Designing a nanobody against a DUF2470 domain-containing protein

The target is a DUF2470 domain-containing protein from a Gammaproteobacteria bacterium: MKKLSEDDKDGIIEHMNSDHPDAVLLYLRHYAKLPLSESGVIVDVEENEIKVKATIRNKNSGELKNAMVVIPLIRRVETIKEAEHVMVEMFLAAKKALEV

The starting nanobody, numbered sequentially along its chain: EVQLVESGGGLVQAGGSLGLSCSASGLISSSSVGGWYRQAPGKQREFVARIVLGDITRYADTVKGRFTISRDNAKNTVYLQMNSLKPEDTAVYYCSSVQPGGYQYWGQGTLVTVSS

In silico complex, binder last:
Amino acid sequence: MKKLSEDDKDGIIEHMNSDHPDAVLLYLRHYAKLPLSESGVIVDVEENEIKVKATIRNKNSGELKNAMVVIPLIRRVETIKEAEHVMVEMFLAAKKALEV
Amino acid sequence: EVQLVESGGGLVQAGGSLGLSCSASGLISSSSVGGWYRQAPGKQREFVARIVLGDITRYADTVKGRFTISRDNAKNTVYLQMNSLKPEDTAVYYCSSVQPGGYQYWGQGTLVTVSS
């Protein structure tokens, strides 16, 4: 069974956190149902999910807290190219769903 | 271009501790992904630890709780503190860095030998 190498995961993580923090935020808000998320950092990528350290505002207190959030990918990915396509697809779907 | 140089490897008894350093010859972006990998004789190189934006860390299950990755961006250096070492930790340890633009750099490796 094909798997992302740890080298591939490192590259995906760097690219998304550096160039696409907006996408990571939308993944939290839409797929993880965390509308009060203020930011997120991808810390791990697997073939069927990503793990994000999210900064989330408490609705009542206004206090920020961090949480580790697992976001399922809409499809299994086995290569960097597949991961790029899936993450773009998820971003566009989240943008449409959240009307942004 | 970035060159990575590991140091701190050596011979240590089981149960002991050893700290590894990885110095970079160029500026390291704060958004870079730093990592440590290891390769034991006759085995494939395996993931040990990574440190990402915001100094958030991730570890292989086999080292979790015993190893700590950290970095000092002002010194362009990534560290691996290894505690409670076991003979199974014997390997050549490589540091890596993924910089903006997707370039991945590797060090030459430093040998860690843990005697039983």
């Amino acid at each position: 069974m094909k798997k992302l190498s740890e080298d591939d995961k490192d590259g995906i993580i760097e690219h998304m956190n550096s160039d696409h923090p907006d996408a990571v935020l939308l993944y939290l808000r839409h797929y993880a149902k965390l509308p009060l998320s203020e930011s997120g950092v991808i810390v791990d990528v697997e073939e069927n999910e990503i793990k994000v350290k999210a900064t989330i505002r408490n609705k009542n207190s206004g206090e920020l807290k961090n949480a580790m959030v697992v976001i399922p990918l809409i499809r299994r990915v086995e290569t960097i190219k597949e991961a790029e396509h899936v993450m773009v697809e998820m971003f566009l779907a989240a943008k449409k769903a959240l009307e942004v | 271009e970035v060159q990575l140089v590991e140091s701190g490897g050596g011979l240590v008894q089981a149960g002991g501790s050893l700290g590894l350093s990885c110095s970079a010859s160029g500026l390291i972006s704060s958004s870079s992904v730093g990592g440590w990998y290891r390769q034991a004789p006759g085995k494939q190189r395996e993931f040990v630890a990574r440190i990402v934006l915001g100094d958030i860390t991730r570890y292989a299950d086999t080292v979790k709780g015993r190893f700590t990755i950290s970095r000092d961006n002002a010194k362009n250096t990534v560290y691996l503190q290894m505690n409670s070492l076991k003979p199974e930790d014997t390997a050549v340890y490589y540091c890596s860095s993924v910089q903006p633009g997707g370039y991945q750099y590797w060090g030459q490796g430093t040998l860690v030998t843990v005697s039983s």

All structures and binding outcomes here are predictions from modelled interfaces, not measurements.

1. Problem: Binder I56 in CDR2 rests against target V41, V43 and K53, while binder R58 forms a salt bridge with target D44 near K51. What does I56F+R58D do? Solution: It is predicted to be harmful, leaving no reliable binding pose. Aspartate probably repels D44, though the bulkier phenylalanine may also contribute.

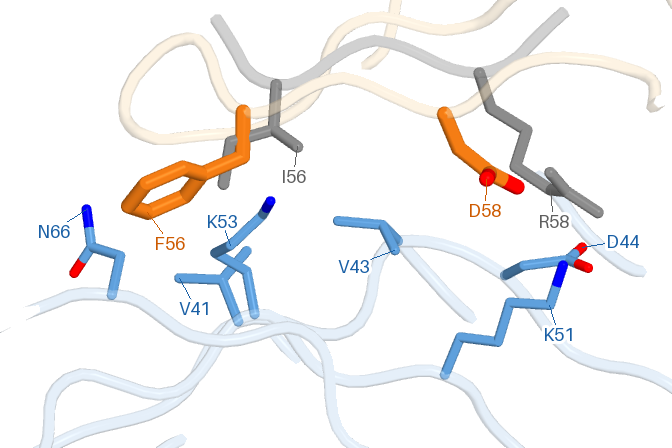
I56F+R58D near target V41, V43 and D44, with old side chains gray, new ones orange and target residues blue. In every panel, a dashed line is a polar contact in that particular model; a bond that most other predictions lack is treated as absent in the text.

2. Problem: Binder S31 touches target S18, and R50 pairs with target E6, D10 and D44 while contacting I13. Binder L53 meets target V41, and V98 meets D10 and E14. How does S31F+R50K+L53V+V98S fare? Solution: The prediction is harmful, with no trustworthy placement. Lysine keeps the charge but may not span the acids as arginine does; the other substitutions cloud the cause.

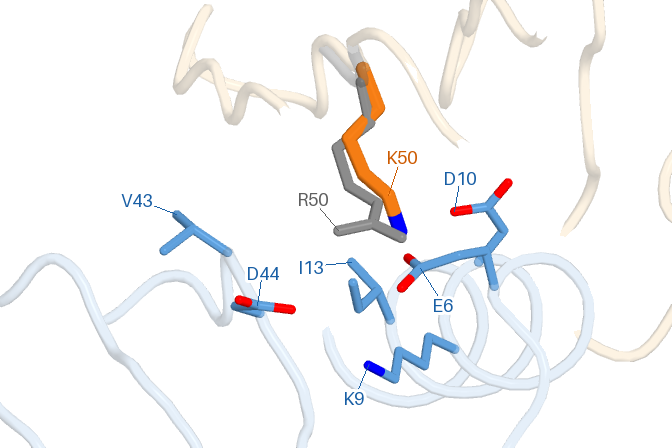
R50K overlaid on the earlier pose, near target E6, D10 and D44.

3. Problem: Binder V52 contacts target I13 and V43, G54 has no steady partner, R58 pairs with target D44, and Q104 in CDR3 grazes D7 and D10. What about V52I+G54F+R58K+Q104R? Solution: This mutant is predicted to be helpful and becomes the best design so far. I52 keeps its hydrophobic partners, F54 reaches target V41, and K58 retains the D44 salt bridge, though near positive K9. R104 pairs with target D10 and hydrogen-bonds to the D7 backbone. Binder Y37 also gains that backbone, while R50 trades D44 for the E6 backbone. Added hydrophobic contact and charge pairing plausibly help, but no substitution can be credited alone.

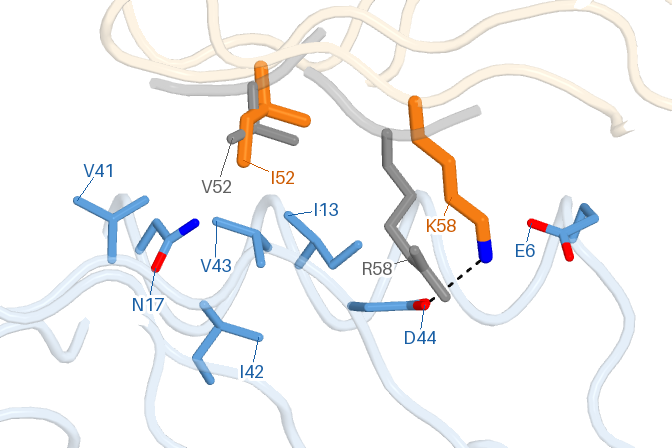
R58K+V52I near target I13, V43 and D44.

4. Problem: Binder R50 now engages target E6, D10 and I13, while L53 has no steady contact. What follows from R50N+L53Y? Solution: A strongly harmful effect is predicted, and the pose becomes uncertain. Short, neutral asparagine cannot form arginine's salt bridges, which is a likely cause.

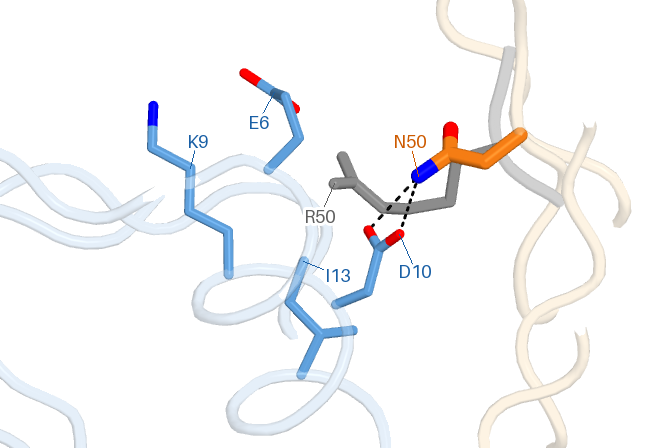
R50N near target E6, D10 and I13.

5. Problem: Binder R50 bridges target E6 and D10, and F54 lies against target V41. How does R50K+F54M compare? Solution: It is predicted to be very harmful, with no convincing complex. Both substitutions preserve general chemistry, so shape may matter: arginine's broad, flat tip, phenylalanine's ring, or both.

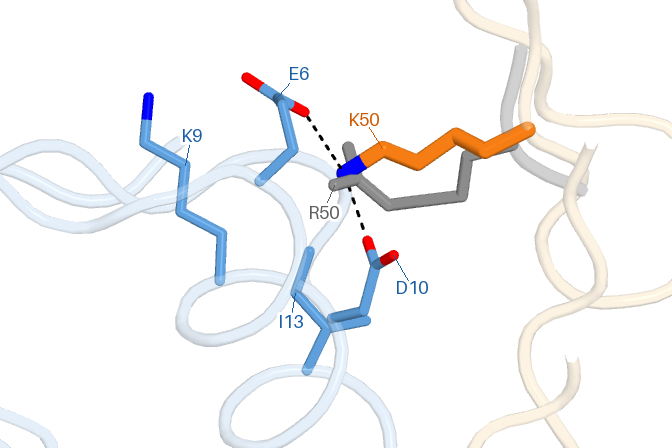
R50K near target E6, K9 and D10.

6. Problem: Binder I56 covers target V41 and V43, and R50 pairs with E6 and D10. What happens with R50Y+I56T? Solution: The pair comes out as very harmful in the prediction and yields no dependable pose. Tyrosine removes a positive charge and threonine offers less hydrophobic surface, so either could be responsible.

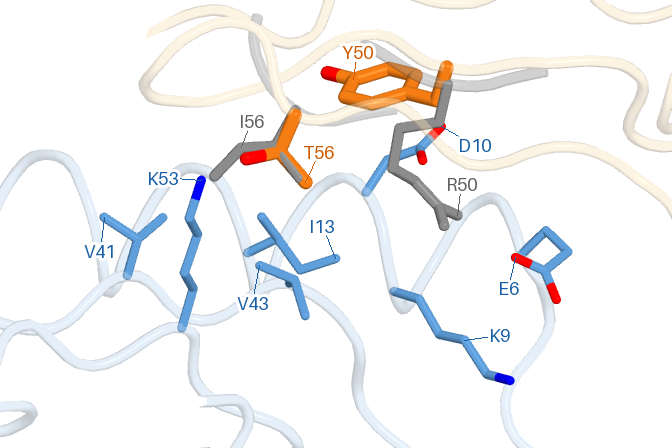
R50Y+I56T overlaid on the earlier pose, near target E6, D10, V41 and V43.

7. Problem: In CDR1, binder S31 hydrogen-bonds to target S18, and V33 sits against D10, I13 and E14. Binder Q99 brushes target E14, and R104 holds D7 and D10. What does S31L+V33W+Q99H+R104S bring? Solution: This mutant is predicted to be highly harmful, and its placement is unresolved. Tryptophan may crowd the target helix, while serine gives up the salt bridge at binder position 104.

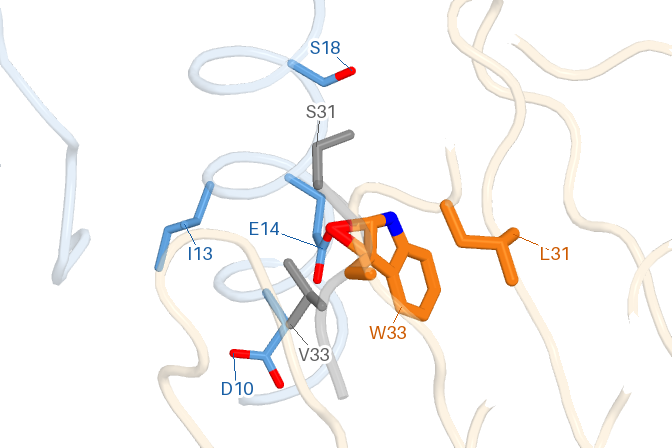
V33W+S31L near target D10, I13, E14 and S18.

8. Problem: Binder L53 lacks a steady partner, and V98 in CDR3 nestles against target D10 and E14. What is the effect of L53N+V98L? Solution: The predicted effect is very harmful, with no reliable pose. Leucine may fit poorly where the compact valine sat, although a cost from asparagine cannot be excluded.

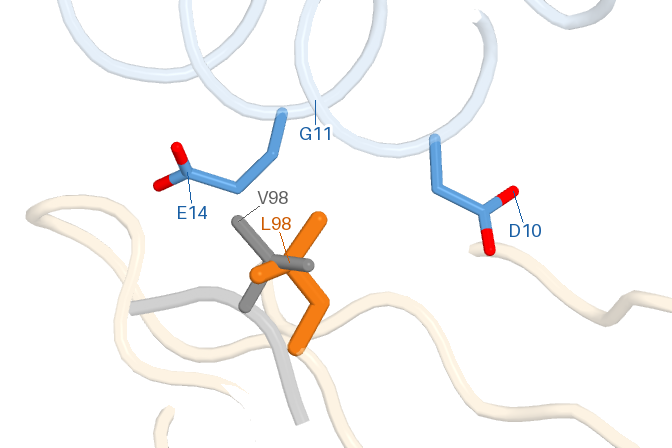
V98L near target D10, G11 and E14.

9. Problem: Binder S31 bonds to target S18, K58 pairs with D44, and Q99 and G101 skim E14. How does S31G+K58P+Q99N+G101T do? Solution: It too is predicted to be strongly harmful, and no clear binding arrangement emerges. Proline removes a salt bridge and may distort the binder's strand, while the glycine changes could alter loop shape.

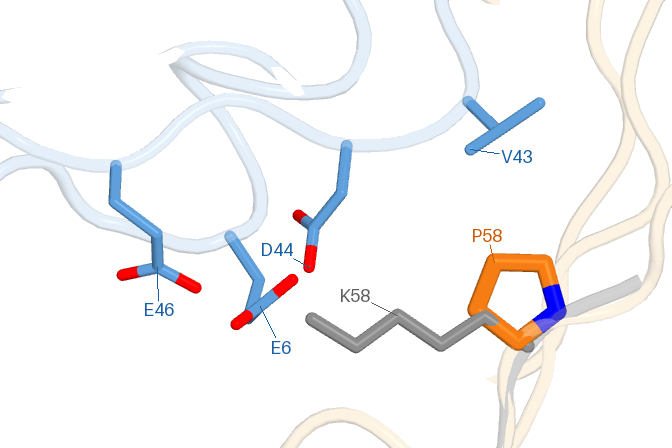
K58P overlaid on the earlier pose, near target E6, D44 and E46.

10. Problem: Binder R50 pairs with target E6 and D10, while Q99 only grazes E14. What comes of R50K+Q99K? Solution: Despite adding positive charge near an acidic surface, the mutant is predicted to be very harmful, with an uncertain pose. Every R50K mutant so far has fared poorly, which implicates the loss of arginine without isolating it.

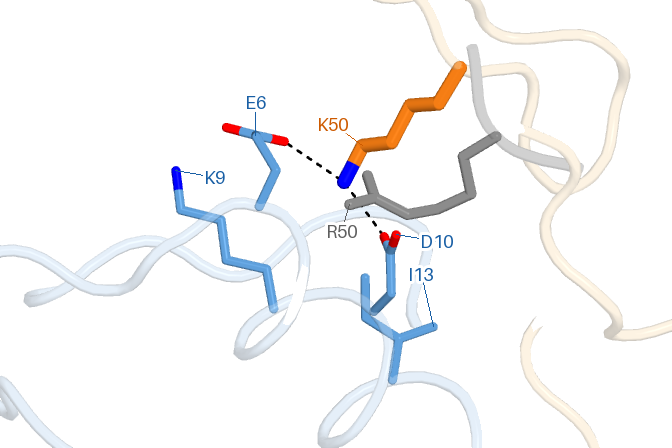
R50K near target E6, D10 and I13.

11. Problem: Binder S32 and Q99 each make only glancing contact with target E14. What does S32R+Q99T change? Solution: The prediction is again strongly harmful, with no credible placement. Such light contacts do not explain the result; a change in loop shape is one possibility.

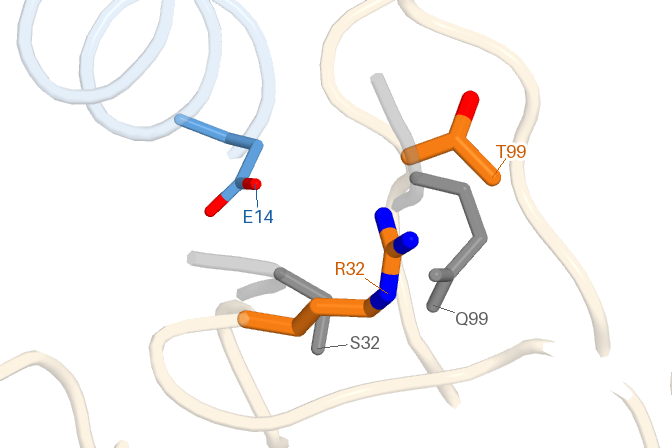
S32R+Q99T near target E14.

12. Problem: Binder S31 hydrogen-bonds to target S18, and L53 has no lasting contact. How does S31F+L53I turn out? Solution: It is predicted to be helpful, and both substitutions join the best design so far. F31 gives up the hydrogen bond but lies against target N17 and S18, while I53 reaches V41. Broader packing probably outweighs the lost bond, and S31F now seems an unlikely culprit in mutant 2.

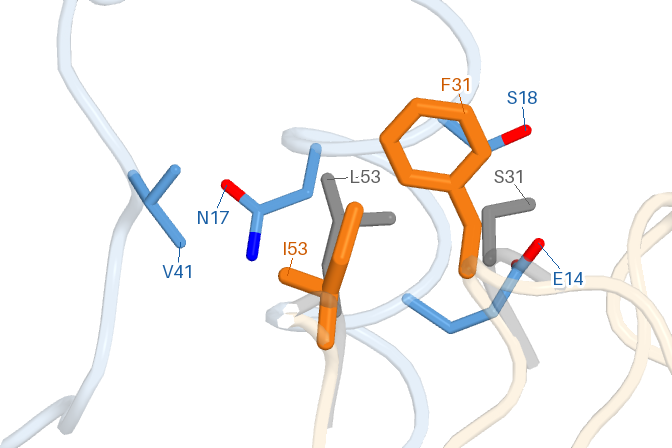
S31F+L53I near target N17, S18 and V41.

13. Problem: Binder G34 in CDR1 has no steady target contact, and P100 in CDR3 just brushes target E14. What about G34M+P100G? Solution: A helpful effect is predicted, making this the best design so far. The backbones of binder G100, G101 and G102 now hydrogen-bond to target E14. Binder R50 regains D44 but loses I13 and the E6 backbone. Replacing proline frees a backbone NH and probably lets the loop settle around the carboxylate. M34 has no steady target partner, though it could help indirectly.

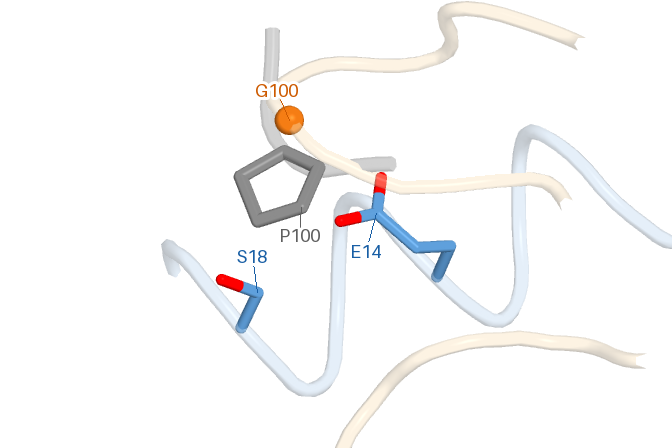
P100G near target E14 and S18.

14. Problem: Binder F31 rests on target N17 and S18, and F54 on V41. What happens with F31S+F54N? Solution: The mutant is predicted to be very harmful. S31 touches only S18, and N54 loses steady contact with the target. Small polar side chains apparently cannot replace the rings' packing, though their separate contributions are unknown.

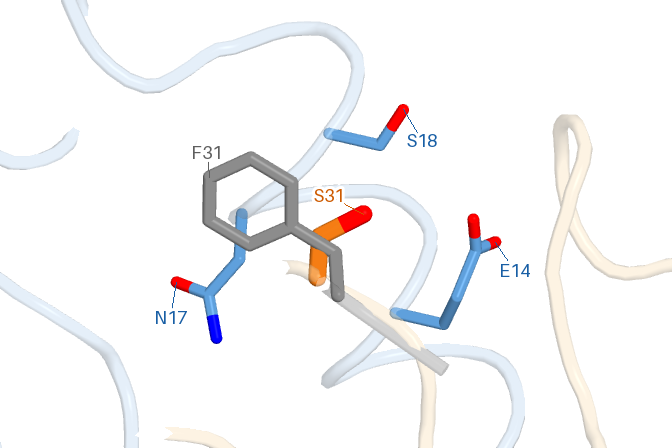
F31S near target N17 and S18.

15. Problem: Binder I53 contacts target V41, and the G101 backbone hydrogen-bonds to target E14. How does I53T+G101A fare? Solution: These small changes are predicted to be strongly harmful. T53 slips from V41, and A101 only grazes E14. Threonine is less hydrophobic, and alanine may restrict a backbone shape that glycine allows.

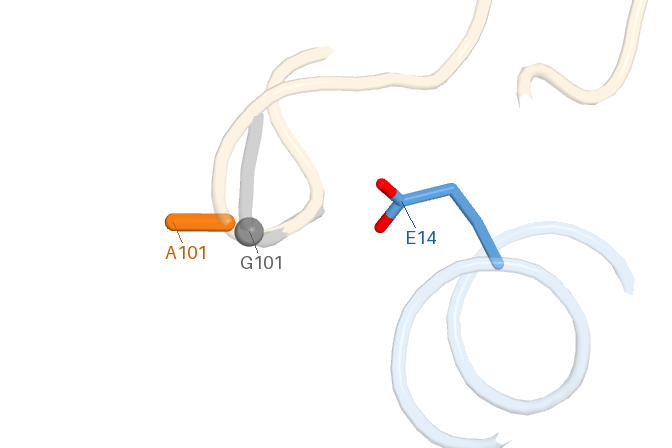
G101A near target E14.

16. Problem: Binder R50 forms salt bridges with target E6, D10 and D44, and F54 covers V41. What does R50Y+F54V do? Solution: It is predicted to be very harmful, leaving no dependable pose. Tyrosine cannot balance the acidic cluster, and valine may be too short to reach V41.

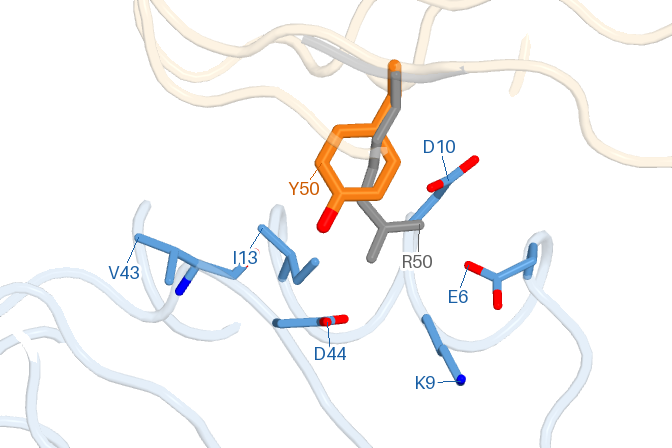
R50Y overlaid on the earlier pose, near target E6, D10 and D44.

The best design overall is mutant 13, carrying S31F+G34M+V52I+L53I+G54F+R58K+P100G+Q104R. It has a confidently modelled interface and is predicted to bind far better than the start: EVQLVESGGGLVQAGGSLGLSCSASGLISSFSVMGWYRQAPGKQREFVARIIIFDITKYADTVKGRFTISRDNAKNTVYLQMNSLKPEDTAVYYCSSVQGGGYRYWGQGTLVTVSS

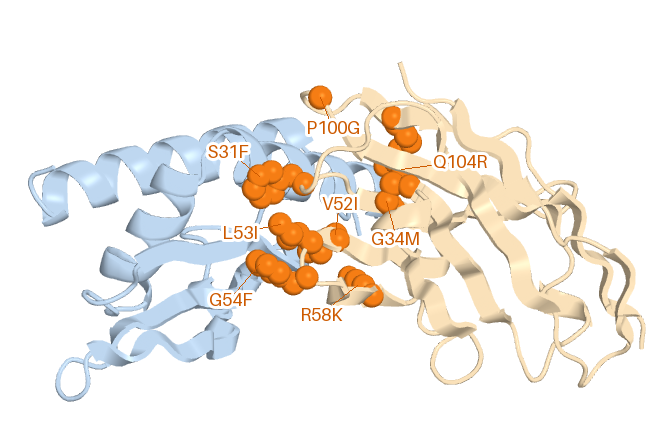
The final complex, with the target pale blue, the binder pale orange and side chains that differ from the start as orange spheres.

The predictions favor positive side chains placed precisely against this target's acids. Binder R50 pairs with target E6, D10 and D44, K58 with E6, D44 and E46, and R104 with D7 and D10. In the binder's framework, Y37 hydrogen-bonds to target D7 and D10, and F47 rests on E6.

They also favor hydrophobic cover for target I13, V41 and V43, supplied by binder I52, I53, F54 and I56. Along the target helix, the modelled fit uses an aromatic F31 against N17 and S18, compact valines at binder positions 33 and 98, and glycines at 100 to 102 whose backbone engages E14.

The predictions argue against replacing binder R50, even with lysine, putting an acid or proline at 58, enlarging 33 or 98, making 53, 54 or 56 polar, or giving 101 a side chain. Because every mutant combines substitutions, these preferences remain inferences about individual positions.